# A nanobody against a Shewanella indica Hpt domain

The starting design is a nanobody set against a mostly helical patch of an Hpt domain-containing protein from Shewanella indica. All structures and outcomes here are computed, and no experiment backs them.

Target: MREQLLHELLNANEADLISLKSALKDGDEDKTKSIAHKIKGAAKIISATSIVKHCEQLEQAETLEEASVYLVTLSNSLEHLAGDIRSYLSSKKKEQMDFAI

Starting nanobody: QVQLVESGGGLVQAGGSLRLSCAASGSNFILLFMGWYRQAPGKQREVVATSVLGLGEIYADSVKGRFTISRDNDKNTVDLQMNNLKPEDTADYYCRAMGLSPSGKLLDYWGQGTQVTVSS

Here is the predicted structure of the unmutated complex.
């Protein structure tokens, strides 16, 4: 269950990032903000607070130029999260699943 | 503070070429967005071409196939190669750069401009 959720998140984030870059290149402000909103919803579920912040900046951008800057930071954050998820999934499937702080 | 300095403008015959260059100096900030804009007399400033790290290049329809933007991240420069110039390309050309401060503040810089005149 935990592994299934993480695989689904990897796939969804990868697809959404591709779509987001395309929408921005097309100058489609409505689609760009809609995709950012979708990514934000998923990030809230897993408490990925930095991704939530970057999505909110992108949604609030007043110009496509501003949105492009925030998209770069969001893309970097999503790639970092993907790296963490892949590292976790590649480890042995044992008691390393402890998320306690 | 970042300073943007444009160069390469001038007078050229229709059908000719020019290369504009913009150098960003003075800051250890990473410039994520760099682009070229132009403003003809009595008209609004318009985007010509932009280059965003990780997203690639975007061109105005009026310049596609004729203009090429390129950037050198080591030098913090962005160039605009302008081929097959037309009289309607006559304008002041401005460099723009945007990035984020260490605190996450949006930074937005403009150059002072360089004049391009295309005679028929």
């Amino acid at each position: 269950m935990r592994e299934q959720l993480l695989h689904e998140l990897l796939n969804a984030n990868e697809a959404d990032l591709i779509s987001l870059k395309s929408a921005l290149k097309d100058g489609d402000e409505d689609k760009t903000k809609s995709i950012a909103h979708k990514i934000k919803g998923a990030a809230k579920i897993i408490s990925a607070t930095s991704i939530v912040k970057h999505c909110e900046q992108l949604e609030q951008a007043e110009t496509l130029e501003e949105a492009s800057v925030y998209l770069v930071t969001l893309s970097n954050s999503l790639e970092h999260l993907a790296g963490d998820i892949r590292s976790y999934l590649s480890s042995k499937k044992k008691e390393q699943m402890d998320f306690a702080i | 503070q970042v300073q943007l300095v444009e160069s390469g403008g001038g007078l050229v015959q229709a059908g000719g070429s020019l290369r504009l260059s913009c150098a960003a100096s003075g800051s250890n900030f990473i410039l994520l967005f760099m682009g070229w804009y132009r403003q003809a007399p009595g008209k609004q400033r318009e985007v010509v071409a932009t280059s965003v790290l990780g997203l690639g290049e975007i061109y105005a329809d009026s310049v596609k196939g004729r203009f090429t933007i390129s950037r050198d991240n080591d030098k913090n420069t962005v160039d605009l190669q302008m081929n097959n110039l037309k009289p309607e390309d006559t304008a002041d050309y401005y460099c723009r750069a945007m990035g984020l401060s260490p605190s996450g503040k949006l930074l937005d810089y403009w150059g002072q401009g360089t004049q391009v005149t295309v005679s028929s």

Numbering runs sequentially along each chain, not by an antibody scheme. The binder's CDR1 touches target Glu65 and Val72, and its framework Tyr37 hydrogen-bonds to that glutamate. CDR2 reaches target Lys21, Lys25, Ser68 and Leu71, while CDR3 covers target Glu65, Glu66, Val69, Tyr70 and Thr73. Each candidate makes substitutions in the running best binder and is compared with it.

## L32S

What does L32S in CDR1 do? Predicted binding is much stronger, and this becomes the running best. Leucine and serine both rest on target Val72, so the contacts do not explain the gain. A smaller side chain may let the loop settle more easily.

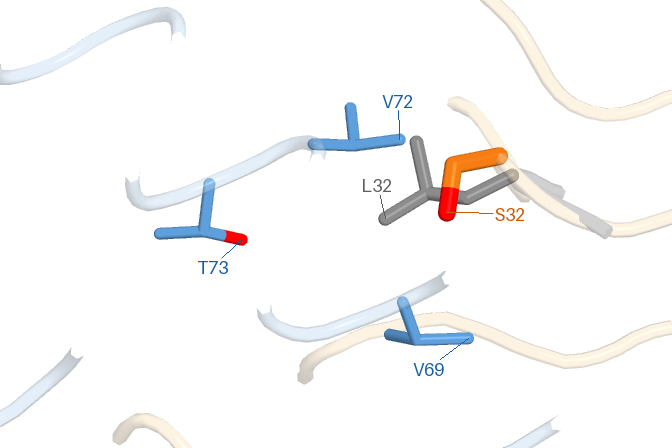
L32S near target Val69, Val72 and Thr73, with the old side chain gray, the new one orange and target residues blue. Throughout, dashed lines are the polar contacts of just the one model drawn; only those that persist from model to model count as bonds in the text.

## L55V and G99T

How do L55V in CDR2 and G99T in CDR3 fare together? The candidate scores above the running best, and both are kept. Leu55 lay against target Lys21, Ser68 and Leu71, with a backbone hydrogen bond to Lys25; the shorter valine simply packs on the two lysines. Position 99 only grazes target Val69 either way.

Binder Ser32 gains target Val69 as Met98 loses it, and binder Leu53 reaches target Val72. The loops may be seated better, though neither substitution can take the credit alone.

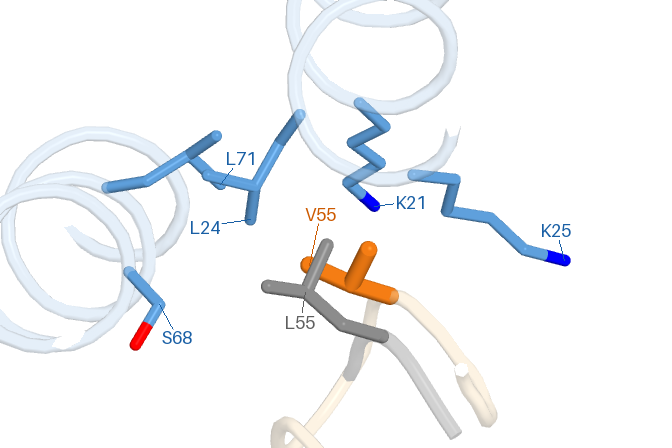
L55V near target Lys21, Leu24, Lys25, Ser68 and Leu71.

## F33L and I58R

What follows from F33L in CDR1 with I58R in CDR2? The modelled interaction gets stronger, and both carry forward. Leu33 keeps phenylalanine's contact with target Glu65. Where Ile58 only leaned on target Lys25, the long arginine also reaches Leu64 and hydrogen-bonds to the backbone of Lys25 and Asp26.

Binder Met98 regains target Val69, while Val55 leaves target Lys25. Arginine suits backbone carbonyls, so its bonds plausibly help, but the pair is not separated.

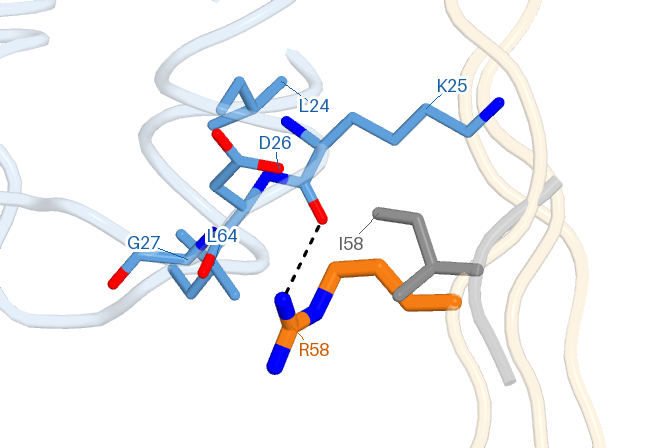
I58R near target Leu24, Lys25, Asp26, Gly27 and Leu64.

## L33P

And L33P in CDR1? It scores far below the running best, which stands. Proline keeps target Glu65 and adds Ser68, but binder Ser32 loses target Val69 and Val72, and binder Leu53 also loses Val72. The rigid ring probably reshapes the backbone at its neighbours' expense.

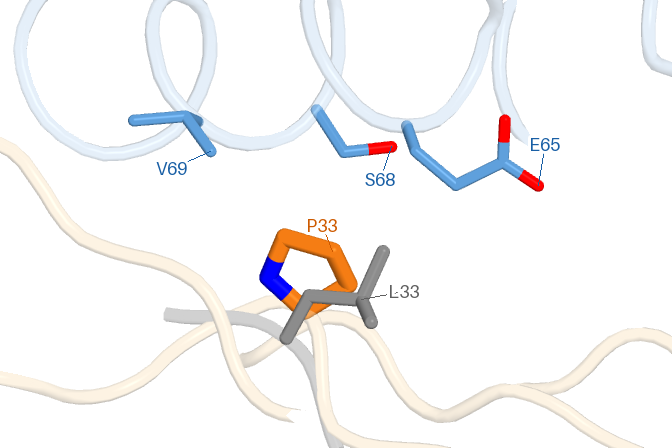
L33P near target Glu65, Ser68 and Val69.

## V55P and T99Y

Where do V55P in CDR2 and T99Y in CDR3 lead? Predicted binding is much weaker, so both are dropped. In the running best, Val55 sits on target Lys21 and Leu24; proline meets Leu71 instead. Tyr99, like threonine, only brushes target Val69.

Binder Gly54 loses its backbone hydrogen bond to target Lys21, Arg58 leaves target Leu64, and Arg96 loses its salt bridge to target Glu65. This suggests a wider shift, which either substitution could cause.

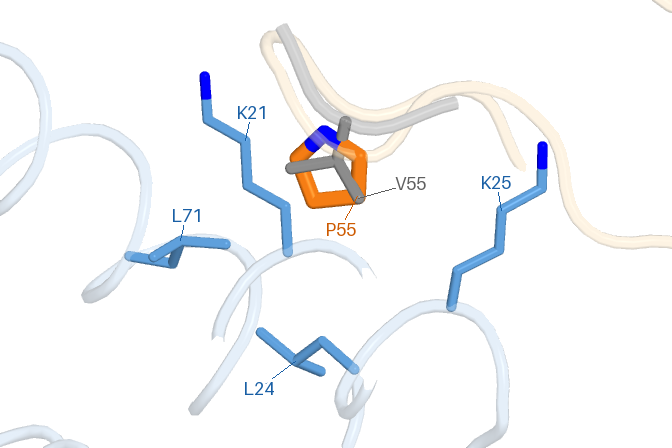
V55P near target Lys21, Leu24, Lys25 and Leu71.

## R96S

What happens with R96S in CDR3? The modelled interaction gets far weaker, and arginine stays. Arg96 lies against target Glu65 and pairs with its charge, while the serine candidate cannot be placed reliably. Serine presumably lacks both the reach and the charge for that role.

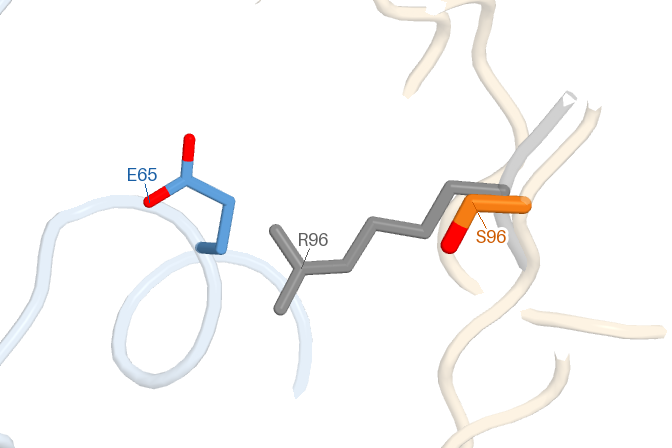
R96S near target Glu65.

## S32T and V52L

How does the binder take S32T in CDR1 with V52L in CDR2? It scores below the running best, and neither is kept. Thr32 holds the same target Val69 and Val72 as serine, and Leu52 adds Val72 to valine's contact with Ser68.

However, binder Leu53 loses target Val72, Met98 loses target Val69, and Val55 slides from target Leu24 to Lys25. The added bulk may displace neighbours.

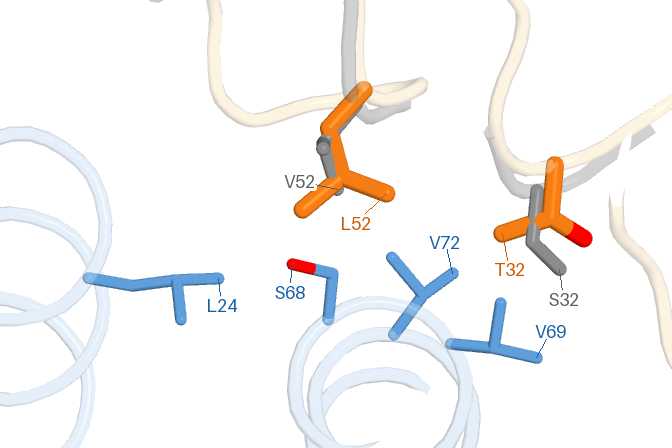
V52L and S32T near target Leu24, Ser68, Val69 and Val72.

## L33E

What about L33E in CDR1? Predicted binding is far weaker, and leucine remains. No dependable pose emerges, so there are no new contacts to read. Since Leu33 rests against target Glu65, repulsion between like charges is a reasonable guess.

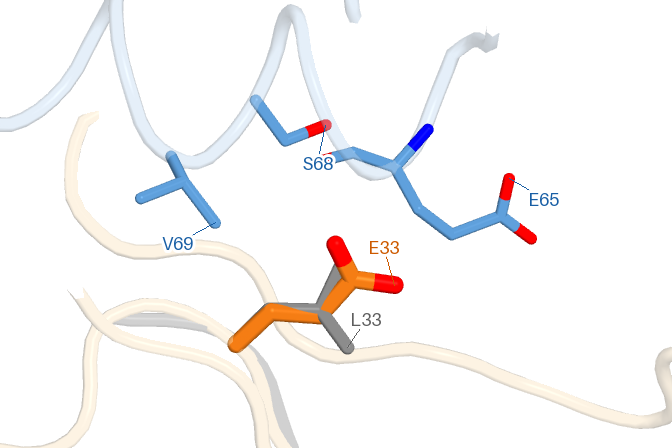
L33E, laid onto the earlier design's pose, near target Glu65, Ser68 and Val69.

## R96G and T99I

What comes of R96G and T99I, both in CDR3? The candidate scores far below the running best and is set aside. Gly96 has no stable hold on the target, and Ile99 stays at the fringe of target Val69. Binder Leu100 loses that valine, while Leu106 gains target Tyr70. Given R96S, losing arginine's grip on target Glu65 is the likelier cause.

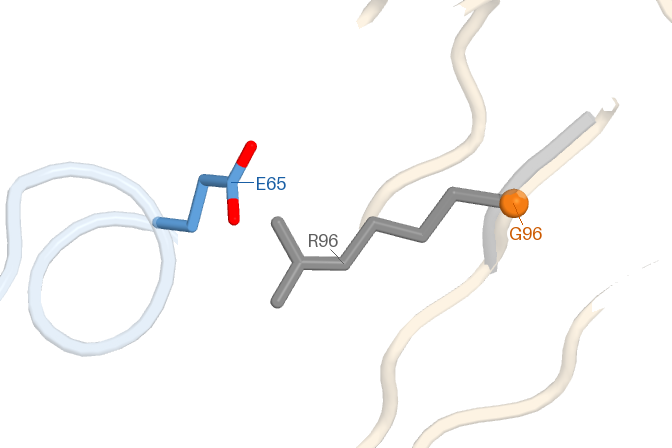
R96G near target Glu65.

## R58H and L100F

How do R58H in CDR2 and L100F in CDR3 compare? The modelled interaction gets much weaker, and both are discarded. The shorter His58 hardly reaches target Lys25, giving up the backbone hydrogen bonds and Leu64. Phe100 keeps leucine's target Val69, Tyr70 and Thr73 and adds Gln57. The lost bonds look costly, but the ring may contribute too.

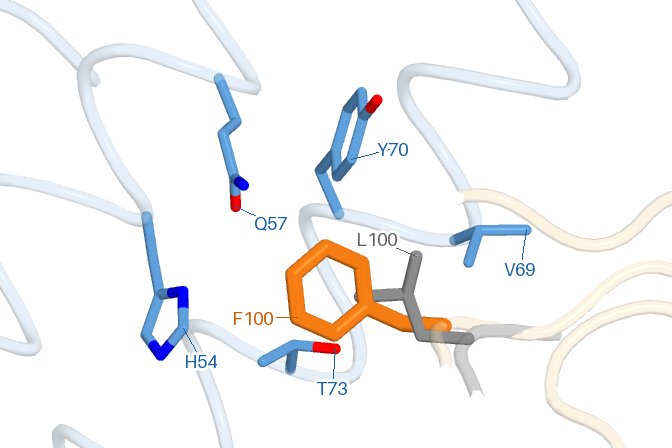
L100F near target His54, Gln57, Val69, Tyr70 and Thr73.

## L33P and G54T

What if L33P in CDR1 comes with G54T in CDR2? Predicted binding is much weaker, and the running best holds. Leu33 met target Glu65 and Gly54 bonded through its backbone to target Lys21; now the complex has no trustworthy arrangement. L33P already does badly alone, so threonine's share is unknown.

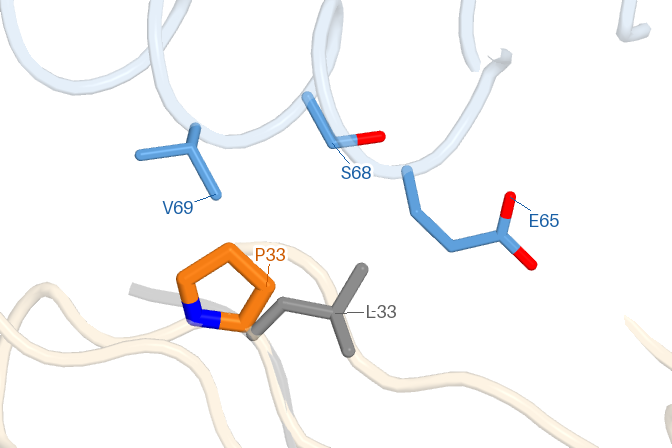
L33P, laid onto the earlier design's pose, near target Glu65, Ser68 and Val69.

## R96F

What does R96F do in CDR3? It scores below the running best and is not kept. Phenylalanine still packs on target Glu65 but cannot form a salt bridge, and binder Tyr37 loses its hydrogen bond there. Binder Val55 and Met98 also leave target Leu24 and Val69, respectively. The drop is milder than with serine, suggesting that bulk does part of arginine's job.

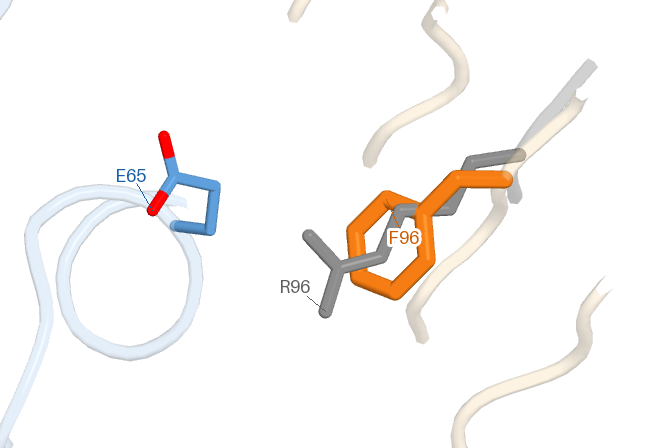
R96F near target Glu65.

## L100W

How about L100W in CDR3? The modelled interaction gets far weaker, so leucine stays. Tryptophan keeps target Tyr70 and Thr73 and reaches Gln57, but both it and binder Met98 come off target Val69. The broad ring may prevent the loop from lying close to the helix.

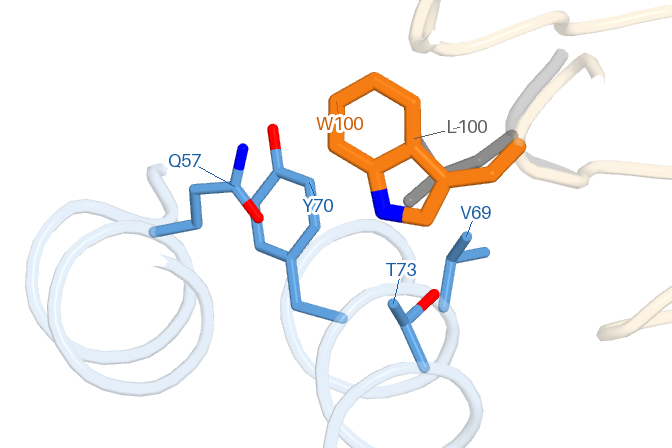
L100W near target Gln57, Val69, Tyr70 and Thr73.

## T99P and L100M

Where do T99P and L100M in CDR3 land? Predicted binding is weaker, and neither carries forward. Pro99, like threonine, only skims target Val69. Met100 keeps target Val69 and Tyr70 but loses Thr73. Either a looser fit from unbranched methionine or stiffening by proline could be responsible.

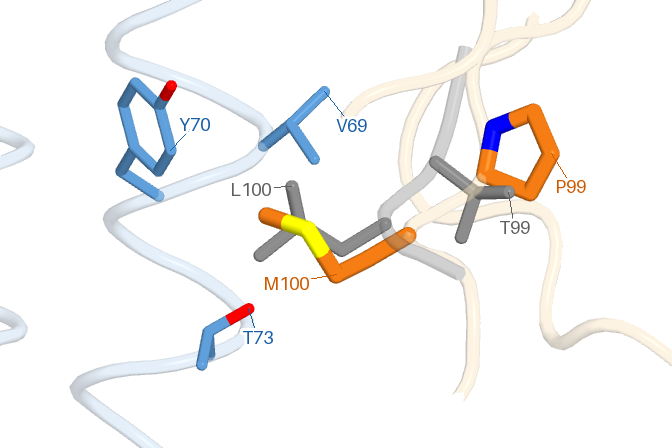
L100M and T99P near target Val69, Tyr70 and Thr73.

## L33I and V55L

What is the effect of L33I in CDR1 with V55L in CDR2? The candidate scores far below the running best and is dropped. Ile33 adds target Ser68 and Val69 to Glu65. Leu55 keeps target Lys21 but trades Leu24 for Leu71, and binder Arg58 loses target Leu64. Shape may matter even among similar hydrophobic residues, though the two effects cannot be disentangled.

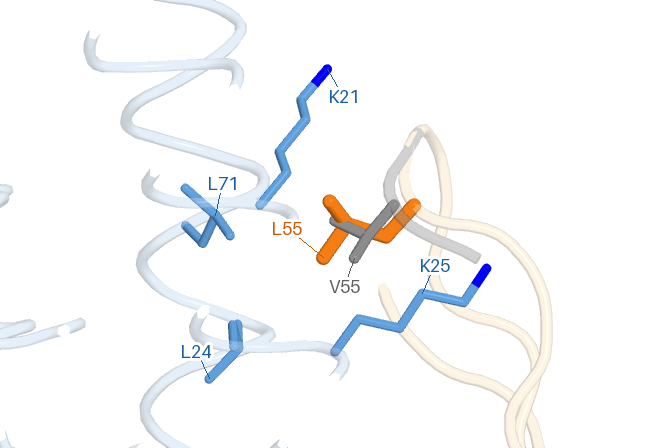
V55L near target Lys21, Leu24, Lys25 and Leu71.

## V52N

And V52N in CDR2? The modelled interaction gets much weaker, and valine is retained. Asparagine still packs on target Ser68 and adds hydrogen bonds to its side chain and backbone. Yet binder Gly54 loses its bond to target Lys21, Arg58 leaves target Leu64, and Arg96 loses its salt bridge. Satisfying the new polar group may pull the binder out of position.

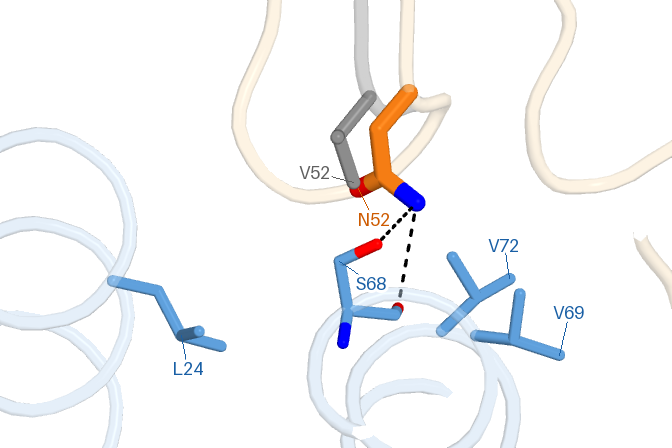
V52N near target Leu24, Ser68, Val69 and Val72.

## What the target wants

The best design overall carries L32S, F33L, L55V, I58R and G99T. It scores far above the start, with a confidently predicted interface.

Final nanobody: QVQLVESGGGLVQAGGSLRLSCAASGSNFILSLMGWYRQAPGKQREVVATSVLGVGERYADSVKGRFTISRDNDKNTVDLQMNNLKPEDTADYYCRAMTLSPSGKLLDYWGQGTQVTVSS

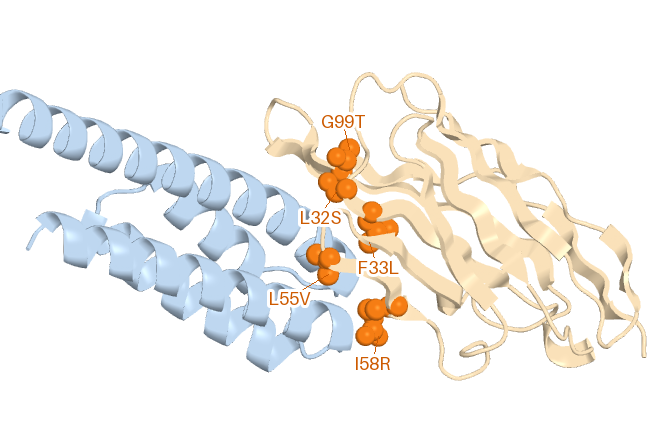
The final complex, with the target pale blue, the binder pale orange and side chains that differ from the start as orange spheres.

The predictions favor surrounding target Glu65 with a positive charge from binder Arg96, a hydrogen bond from Tyr37 and uncharged packing from Leu33. Target Val69, Tyr70 and Thr73 suit the nonaromatic Leu100, with binder Met98 and Leu106 covering target Glu66 and Val69. Near target Val72, the small Ser32 is preferred to leucine, with binder Leu53 alongside.

In CDR2, they favor compact valines at 52 and 55, against target Ser68 and Lys21 respectively. Binder Gly54 supplies a backbone bond to that lysine, and the long Arg58 bonds to the target backbone at Lys25 and Asp26, though support for positions 54, 55 and 58 comes only from paired substitutions.

They disfavor proline or glutamate at binder position 33, asparagine at 52, tryptophan at 100 and giving up Arg96. Above all, they disfavor a new local contact that comes at the cost of those already holding the interface together.